# Side-chain changes in a nanobody against an acyl-ACP thioesterase hotdog domain protein

The target was a bacterial acyl-ACP thioesterase N-terminal hotdog domain-containing protein.

Target sequence: MFTHTFEVPDSSIDGYGHVSNIEYLRWMQEVATAHTASEGWTLDRYLQSHAIWVVRRHAIDYLAPAYAGERLDLHTWIEWVRDCQSVRRYLLTKAGAHRALARAETLWVCVDPETGRPKRVPEDFIQAFDQVPGGEAEVLRIVGKVFQSAS

Starting nanobody (VHH), numbered sequentially along the chain: EVQLVESGGGLVQPGGSLRLSCAASGRLSDLLLTAWYRQAPGKGRELVAGIFQAGYPYYADSVKGRFTISRDNAKNTLYLQMNSLRPEDTAVYYCVARRVRDEDDESDDDSDYVYWGQGTLVTVSS

All structures and binding effects described here came from computation rather than experiment.

## Leu31Met/Asp105Glu

Binder Leu31, in CDR1, had no consistent target contact, while Asp105, in CDR3, made a backbone hydrogen bond to target Arg117. The double mutant outperformed the starting design in silico and became the baseline, the best design so far and the parent of the next mutant.

Met31 still had no steady partner, and Glu105 kept the backbone bond. Elsewhere, binder Arg98 gained a hydrogen bond to the backbone of target Glu114, binder Glu103 settled against target Pro118, and binder Tyr56 lost contact with target Ile52. CDR3 may have seated better, but neither change could be credited alone.

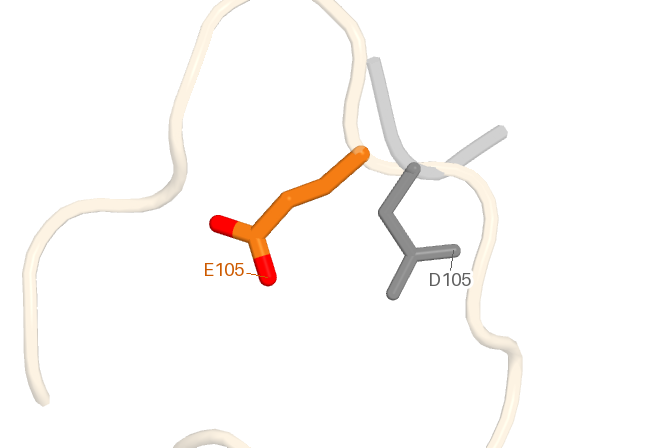
Asp105Glu, with the old side chain gray and the new one orange; target residues, blue in close-ups, are too distant to appear here. These views use one predicted model apiece and draw its polar contacts as dashes; the text counts only contacts that most of the models share.

## Glu103Phe

In CDR3, Glu103 formed a salt bridge with target Arg56 and lay against target Pro118. Predicted affinity fell sharply with phenylalanine, and the change was dropped. The mutant could not be placed reliably, so the cause was uncertain, though a bulky, uncharged ring could not have kept the salt bridge.

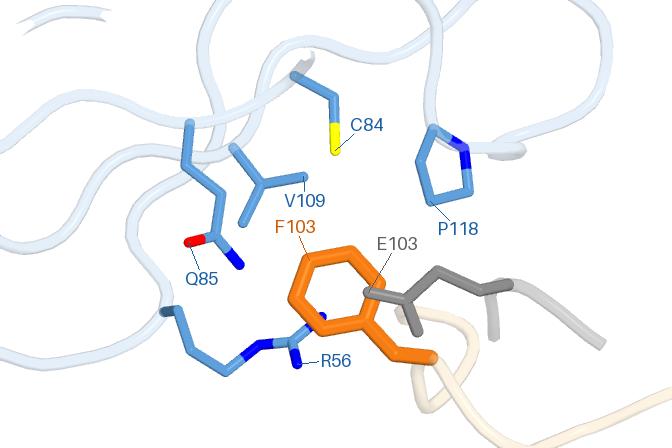
Glu103Phe with target Arg56, Cys84, Gln85, Val109 and Pro118.

## Arg101Ala

Arg101, also in CDR3, shared a backbone-to-backbone hydrogen bond with target Gly116 and rested against both Gly116 and the like-charged Arg117. The alanine mutant was predicted to bind more weakly, so arginine stayed.

Ala101 only grazed target Arg56, Gly116 and Arg117, and binder Glu105 lost its bond to Arg117. The long side chain's support of this loop-to-loop contact probably outweighed any charge repulsion.

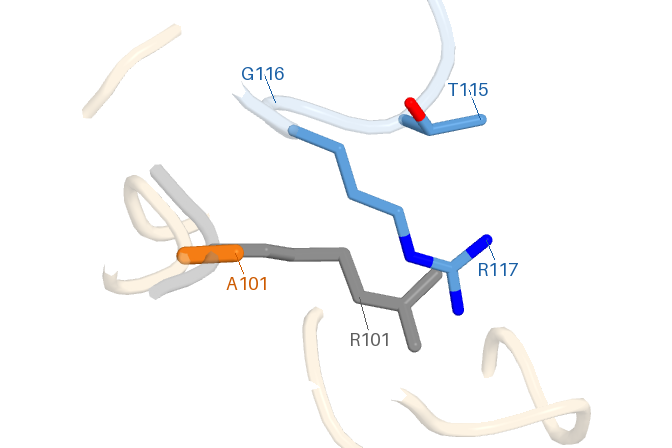
Arg101Ala with target Thr115, Gly116 and Arg117.

## Gln53Met

Gln53, in CDR2, lay along the target strand at Val54 and Val55 and hydrogen-bonded to the Val55 backbone. Methionine underperformed by a wide margin in silico and was not kept. No dependable pose emerged. Methionine is similar in length but has no amide, suggesting that this strand needed a polar partner as well as packing.

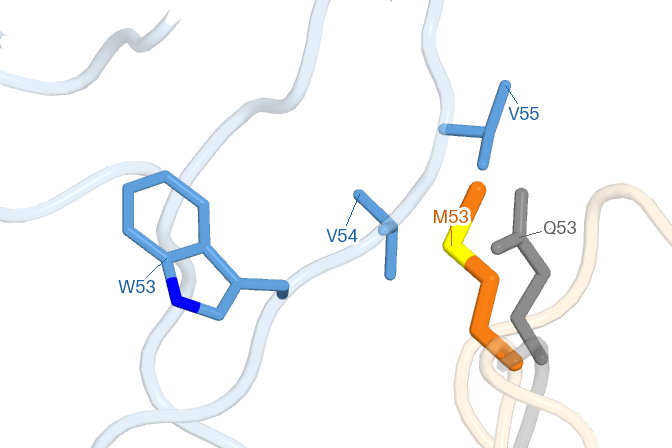
Gln53Met, overlaid on the baseline pose, with target Trp53, Val54 and Val55.

## Pro57Leu

CDR2 residue Pro57 made only glancing contact with target Leu43. With leucine, predicted affinity rose, and this mutant became the baseline. Leu57 touched Leu43 just as lightly, so the contacts did not explain the gain. Removing proline's backbone constraint may have helped.

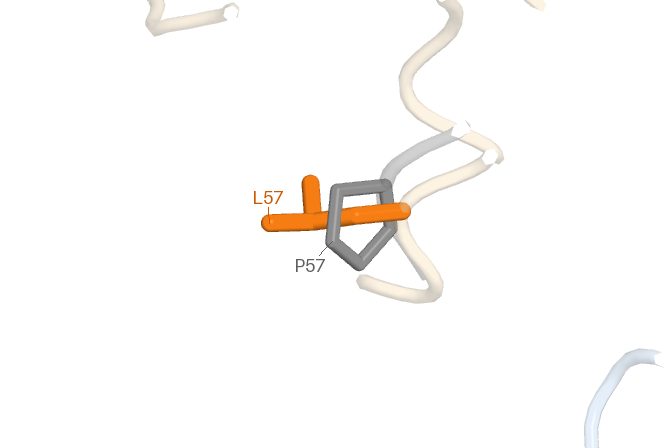
Pro57Leu, with no target residue near enough to draw.

## Thr34Ser

Thr34, in CDR1, had no lasting contact with the target. Serine left predicted affinity essentially unchanged, and threonine was retained. Ser34 found no partner either, consistent with the lost methyl group mattering little.

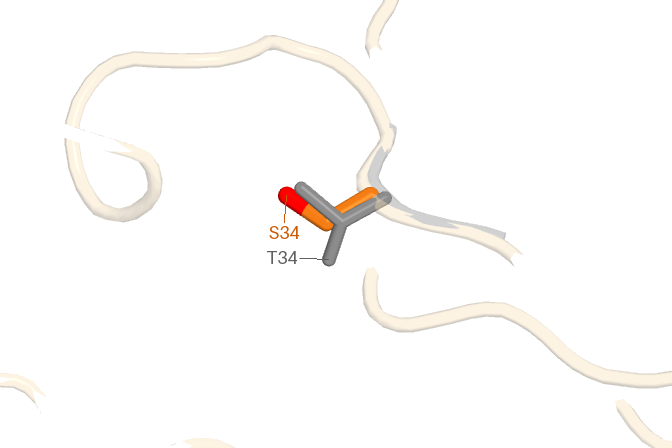
Thr34Ser, with no target residue within drawing range.

## Val100Asn

Val100, in CDR3, made a hydrophobic contact with target Val54. The asparagine mutant was predicted to bind far more weakly and was set aside.

The nanobody adopted a different pose, in which Asn100 merely brushed target His50 and Glu114. A polar amide was probably a poor replacement for a branched hydrocarbon against Val54.

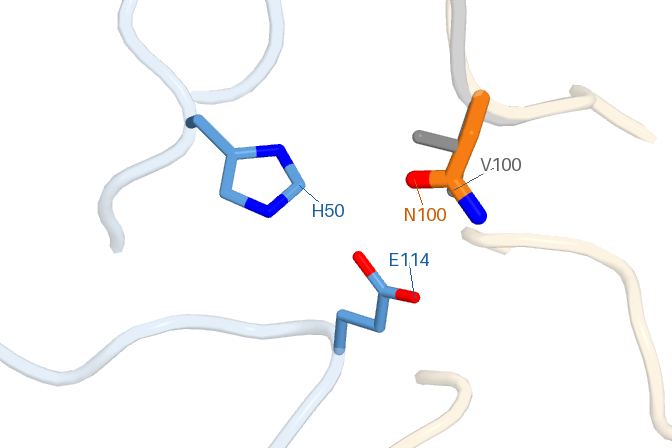
Val100Asn, with the baseline overlaid on the mutant pose, beside target His50 and Glu114.

## Leu57Lys

Leu57, in CDR2, skimmed target Leu43. The lysine mutant performed about as well as the baseline in silico, and leucine stayed. Lys57 kept the same marginal contact. Tolerance of a charge suggested that the earlier gain here owed more to losing proline than to adding hydrophobicity.

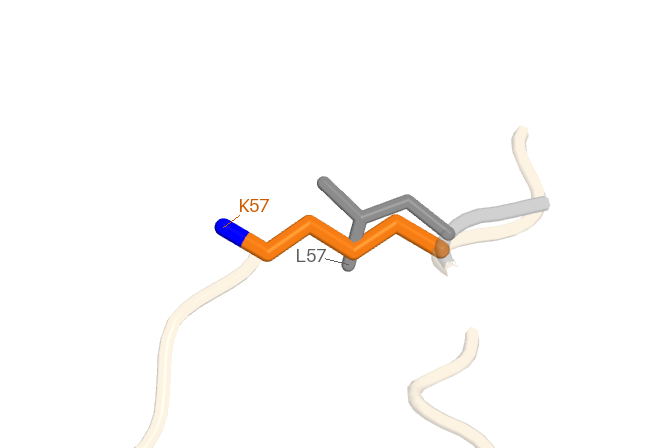
Leu57Lys, with no target residue close enough to show.

## Leu32Tyr/Gly55Leu

Leu32, in CDR1, sat against target Val111 and Pro113, whereas Gly55, in CDR2, had no regular partner. Predicted affinity fell steeply for the pair, and neither change was kept.

Tyr32 contacted target Val54, Pro113 and Gly116 and hydrogen-bonded to the backbones of Asp112, Pro113 and Gly116. Leu55 reached target Gln29 and Trp108. These added contacts did not account for the loss. Extra bulk or the loss of glycine's flexibility may have strained the binder loops, but the changes were not tested separately.

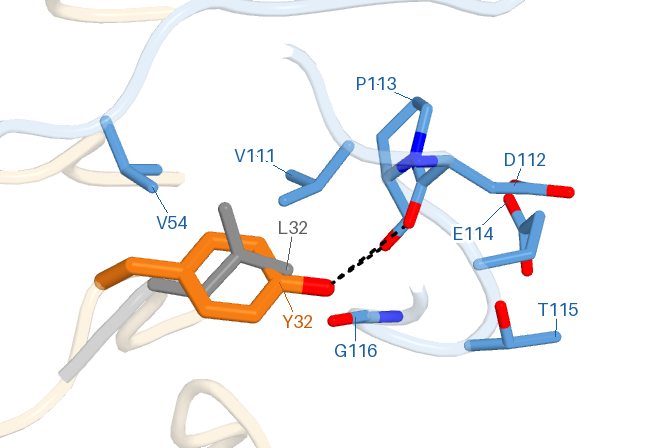
Leu32Tyr with target Val54 and Val111 through Gly116.

## Asp110Glu

Asp110, in CDR3, made no persistent target contact. The glutamate mutant was predicted to bind more tightly and was carried forward as the baseline. Glu110, one methylene longer and equal in charge, also lacked a steady partner, leaving the improvement unexplained by contacts.

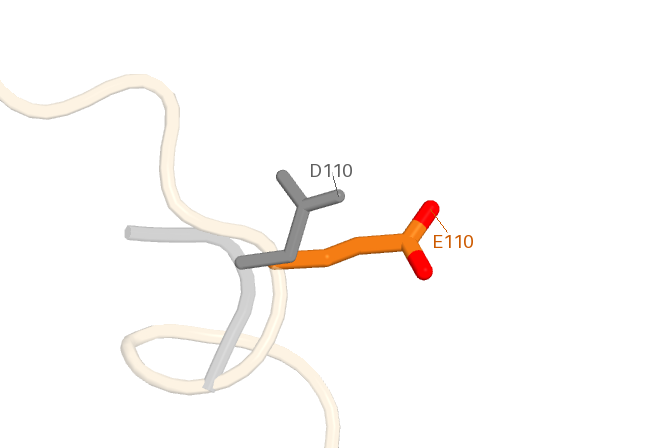
Asp110Glu, with no target residue near enough to appear.

## Arg98Leu/Glu103Tyr

Within CDR3, Arg98 hydrogen-bonded to the backbone of target Glu114. Glu103 touched target Pro118, although this baseline no longer showed its salt bridge. The double mutant underperformed severely in silico and was discarded.

Its pose could not be assigned with confidence. Leucine cannot donate a side-chain hydrogen bond, and tyrosine again put a ring at position 103, so either change could have contributed.

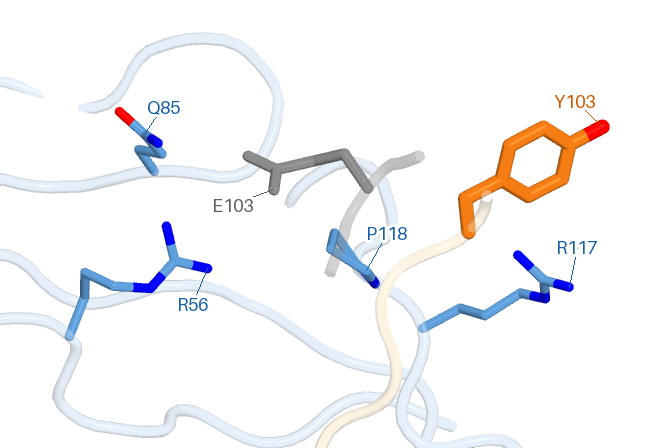
Glu103Tyr, overlaid on the baseline pose, with target Arg56, Gln85, Arg117 and Pro118.

## Tyr56Arg

Tyr56, in CDR2, nestled against Thr33, Leu43 and Tyr46 on the target's helices. Arginine caused a large fall in predicted affinity, and the baseline stood.

Arg56 of the binder still reached target Leu43 and Tyr46 but lost Thr33, while binder Phe52 gained contact with target Leu47. This largely nonpolar patch probably suited an aromatic ring better than a flexible, charged chain.

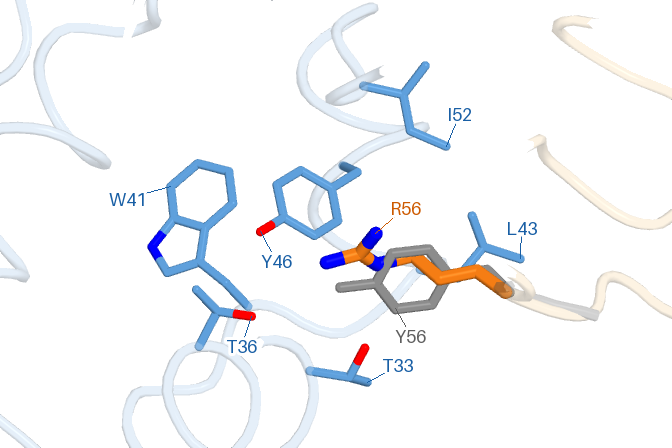
Tyr56Arg with target Thr33, Thr36, Trp41, Leu43, Tyr46 and Ile52.

## Leu32His/Tyr56Trp

Binder Leu32 contacted target Val111 and Pro113, and binder Tyr56 contacted target Thr33, Leu43 and Tyr46. Changing both gave a mutant predicted to bind much more weakly, which was not retained.

No reliable complex was obtained. Histidine may have been too polar for its site, or tryptophan too large for the helical patch, but their effects could not be separated.

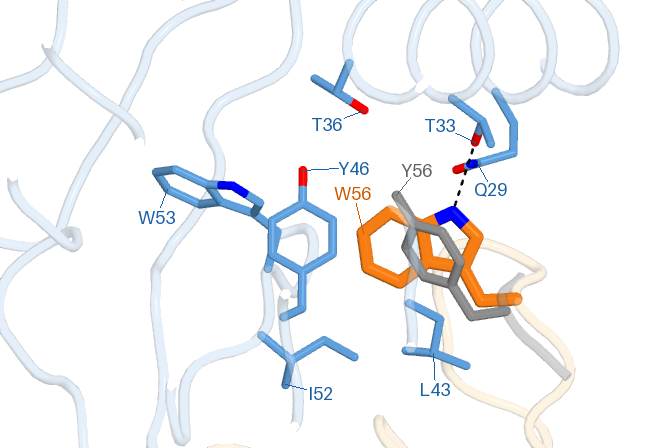
Tyr56Trp with target residues including Thr33, Leu43, Tyr46 and Ile52.

## Arg98Asn

Arg98 linked CDR3 to the backbone of target Glu114 through a hydrogen bond. The asparagine mutant underperformed in silico, so arginine remained. Asn98 had no stable target contact, most likely because it was too short to reach the loop.

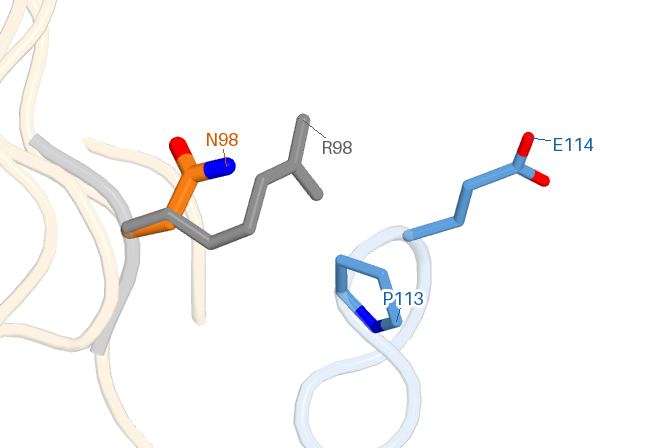
Arg98Asn with target Pro113 and Glu114.

## Gln53Met/Arg101Ser

In this baseline, CDR2 residue Gln53 made a backbone hydrogen bond to target Gln29 in addition to its contacts with target Val54 and Val55. CDR3 residue Arg101 still engaged target Gly116 and Arg117. Predicted affinity fell greatly with both changed, and the mutant was dropped.

The nanobody docked differently, with Met53 against target Glu114 and Ser101 just reaching target His50. Gln53Met had been very costly alone and may have been sufficient, while serine's share was unknown.

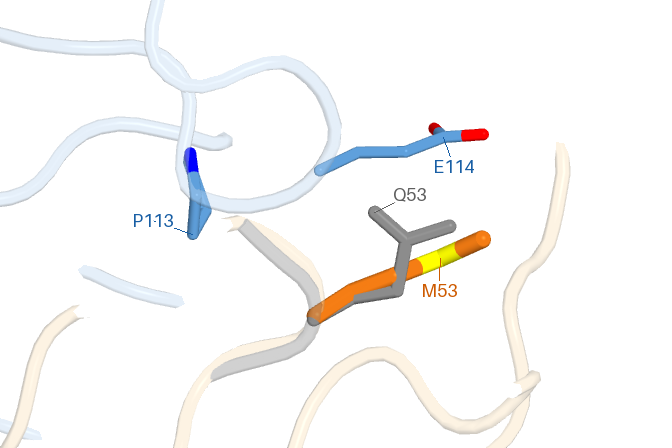
Gln53Met, with the baseline overlaid on the mutant pose, beside target Pro113 and Glu114.

## Leu31Met/Pro57Leu/Asp105Glu/Asp110Glu

The best design carried these four changes. It far outperformed the starting nanobody in silico, and its interface was predicted with confidence.

Final sequence: EVQLVESGGGLVQPGGSLRLSCAASGRLSDMLLTAWYRQAPGKGRELVAGIFQAGYLYYADSVKGRFTISRDNAKNTLYLQMNSLRPEDTAVYYCVARRVRDEDEESDDESDYVYWGQGTLVTVSS

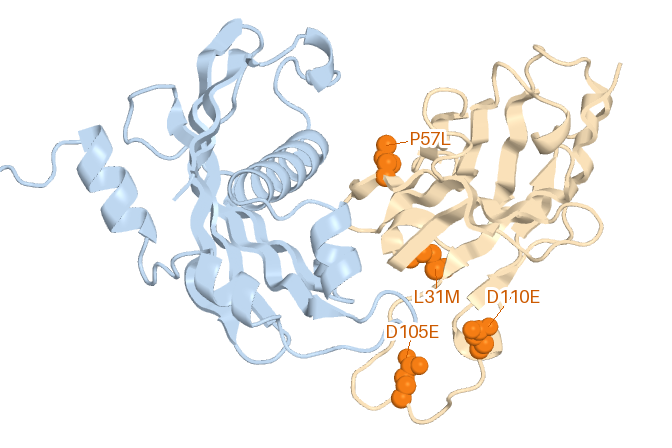
The final complex, with the target pale blue, the binder pale orange and the side chains that differ from the start as orange spheres.

The predictions favored a binder that covered the target's nonpolar helix and strand surfaces while hydrogen-bonding to exposed backbone. In CDR2, this meant the aromatic Phe52, Tyr56 and Tyr58 around target Leu43, the Gln53 amide at the Val55 backbone, and Ala54 against target Trp108. Aliphatic side chains suited binder position 100, against target Val54, and apparently position 32, against target Val111 and Pro113.

Along the target loop from Glu114 to Pro118, the predictions favored long arginines at binder positions 98 and 101 and glutamate at 103. Binder Glu105 and Asp108 engaged target Arg117 through a backbone bond and a salt bridge, respectively. At the periphery, leucine or lysine at 57 and glutamate at 110 were preferred, without a clear explanation in the contacts.

The predictions argued against methionine at 53, arginine at 56, proline at 57, a polar amide at 100, an aromatic ring at 103, and shortening either arginine. Bulkier residues at 32 and 55 together were also disfavored, even though they added contacts.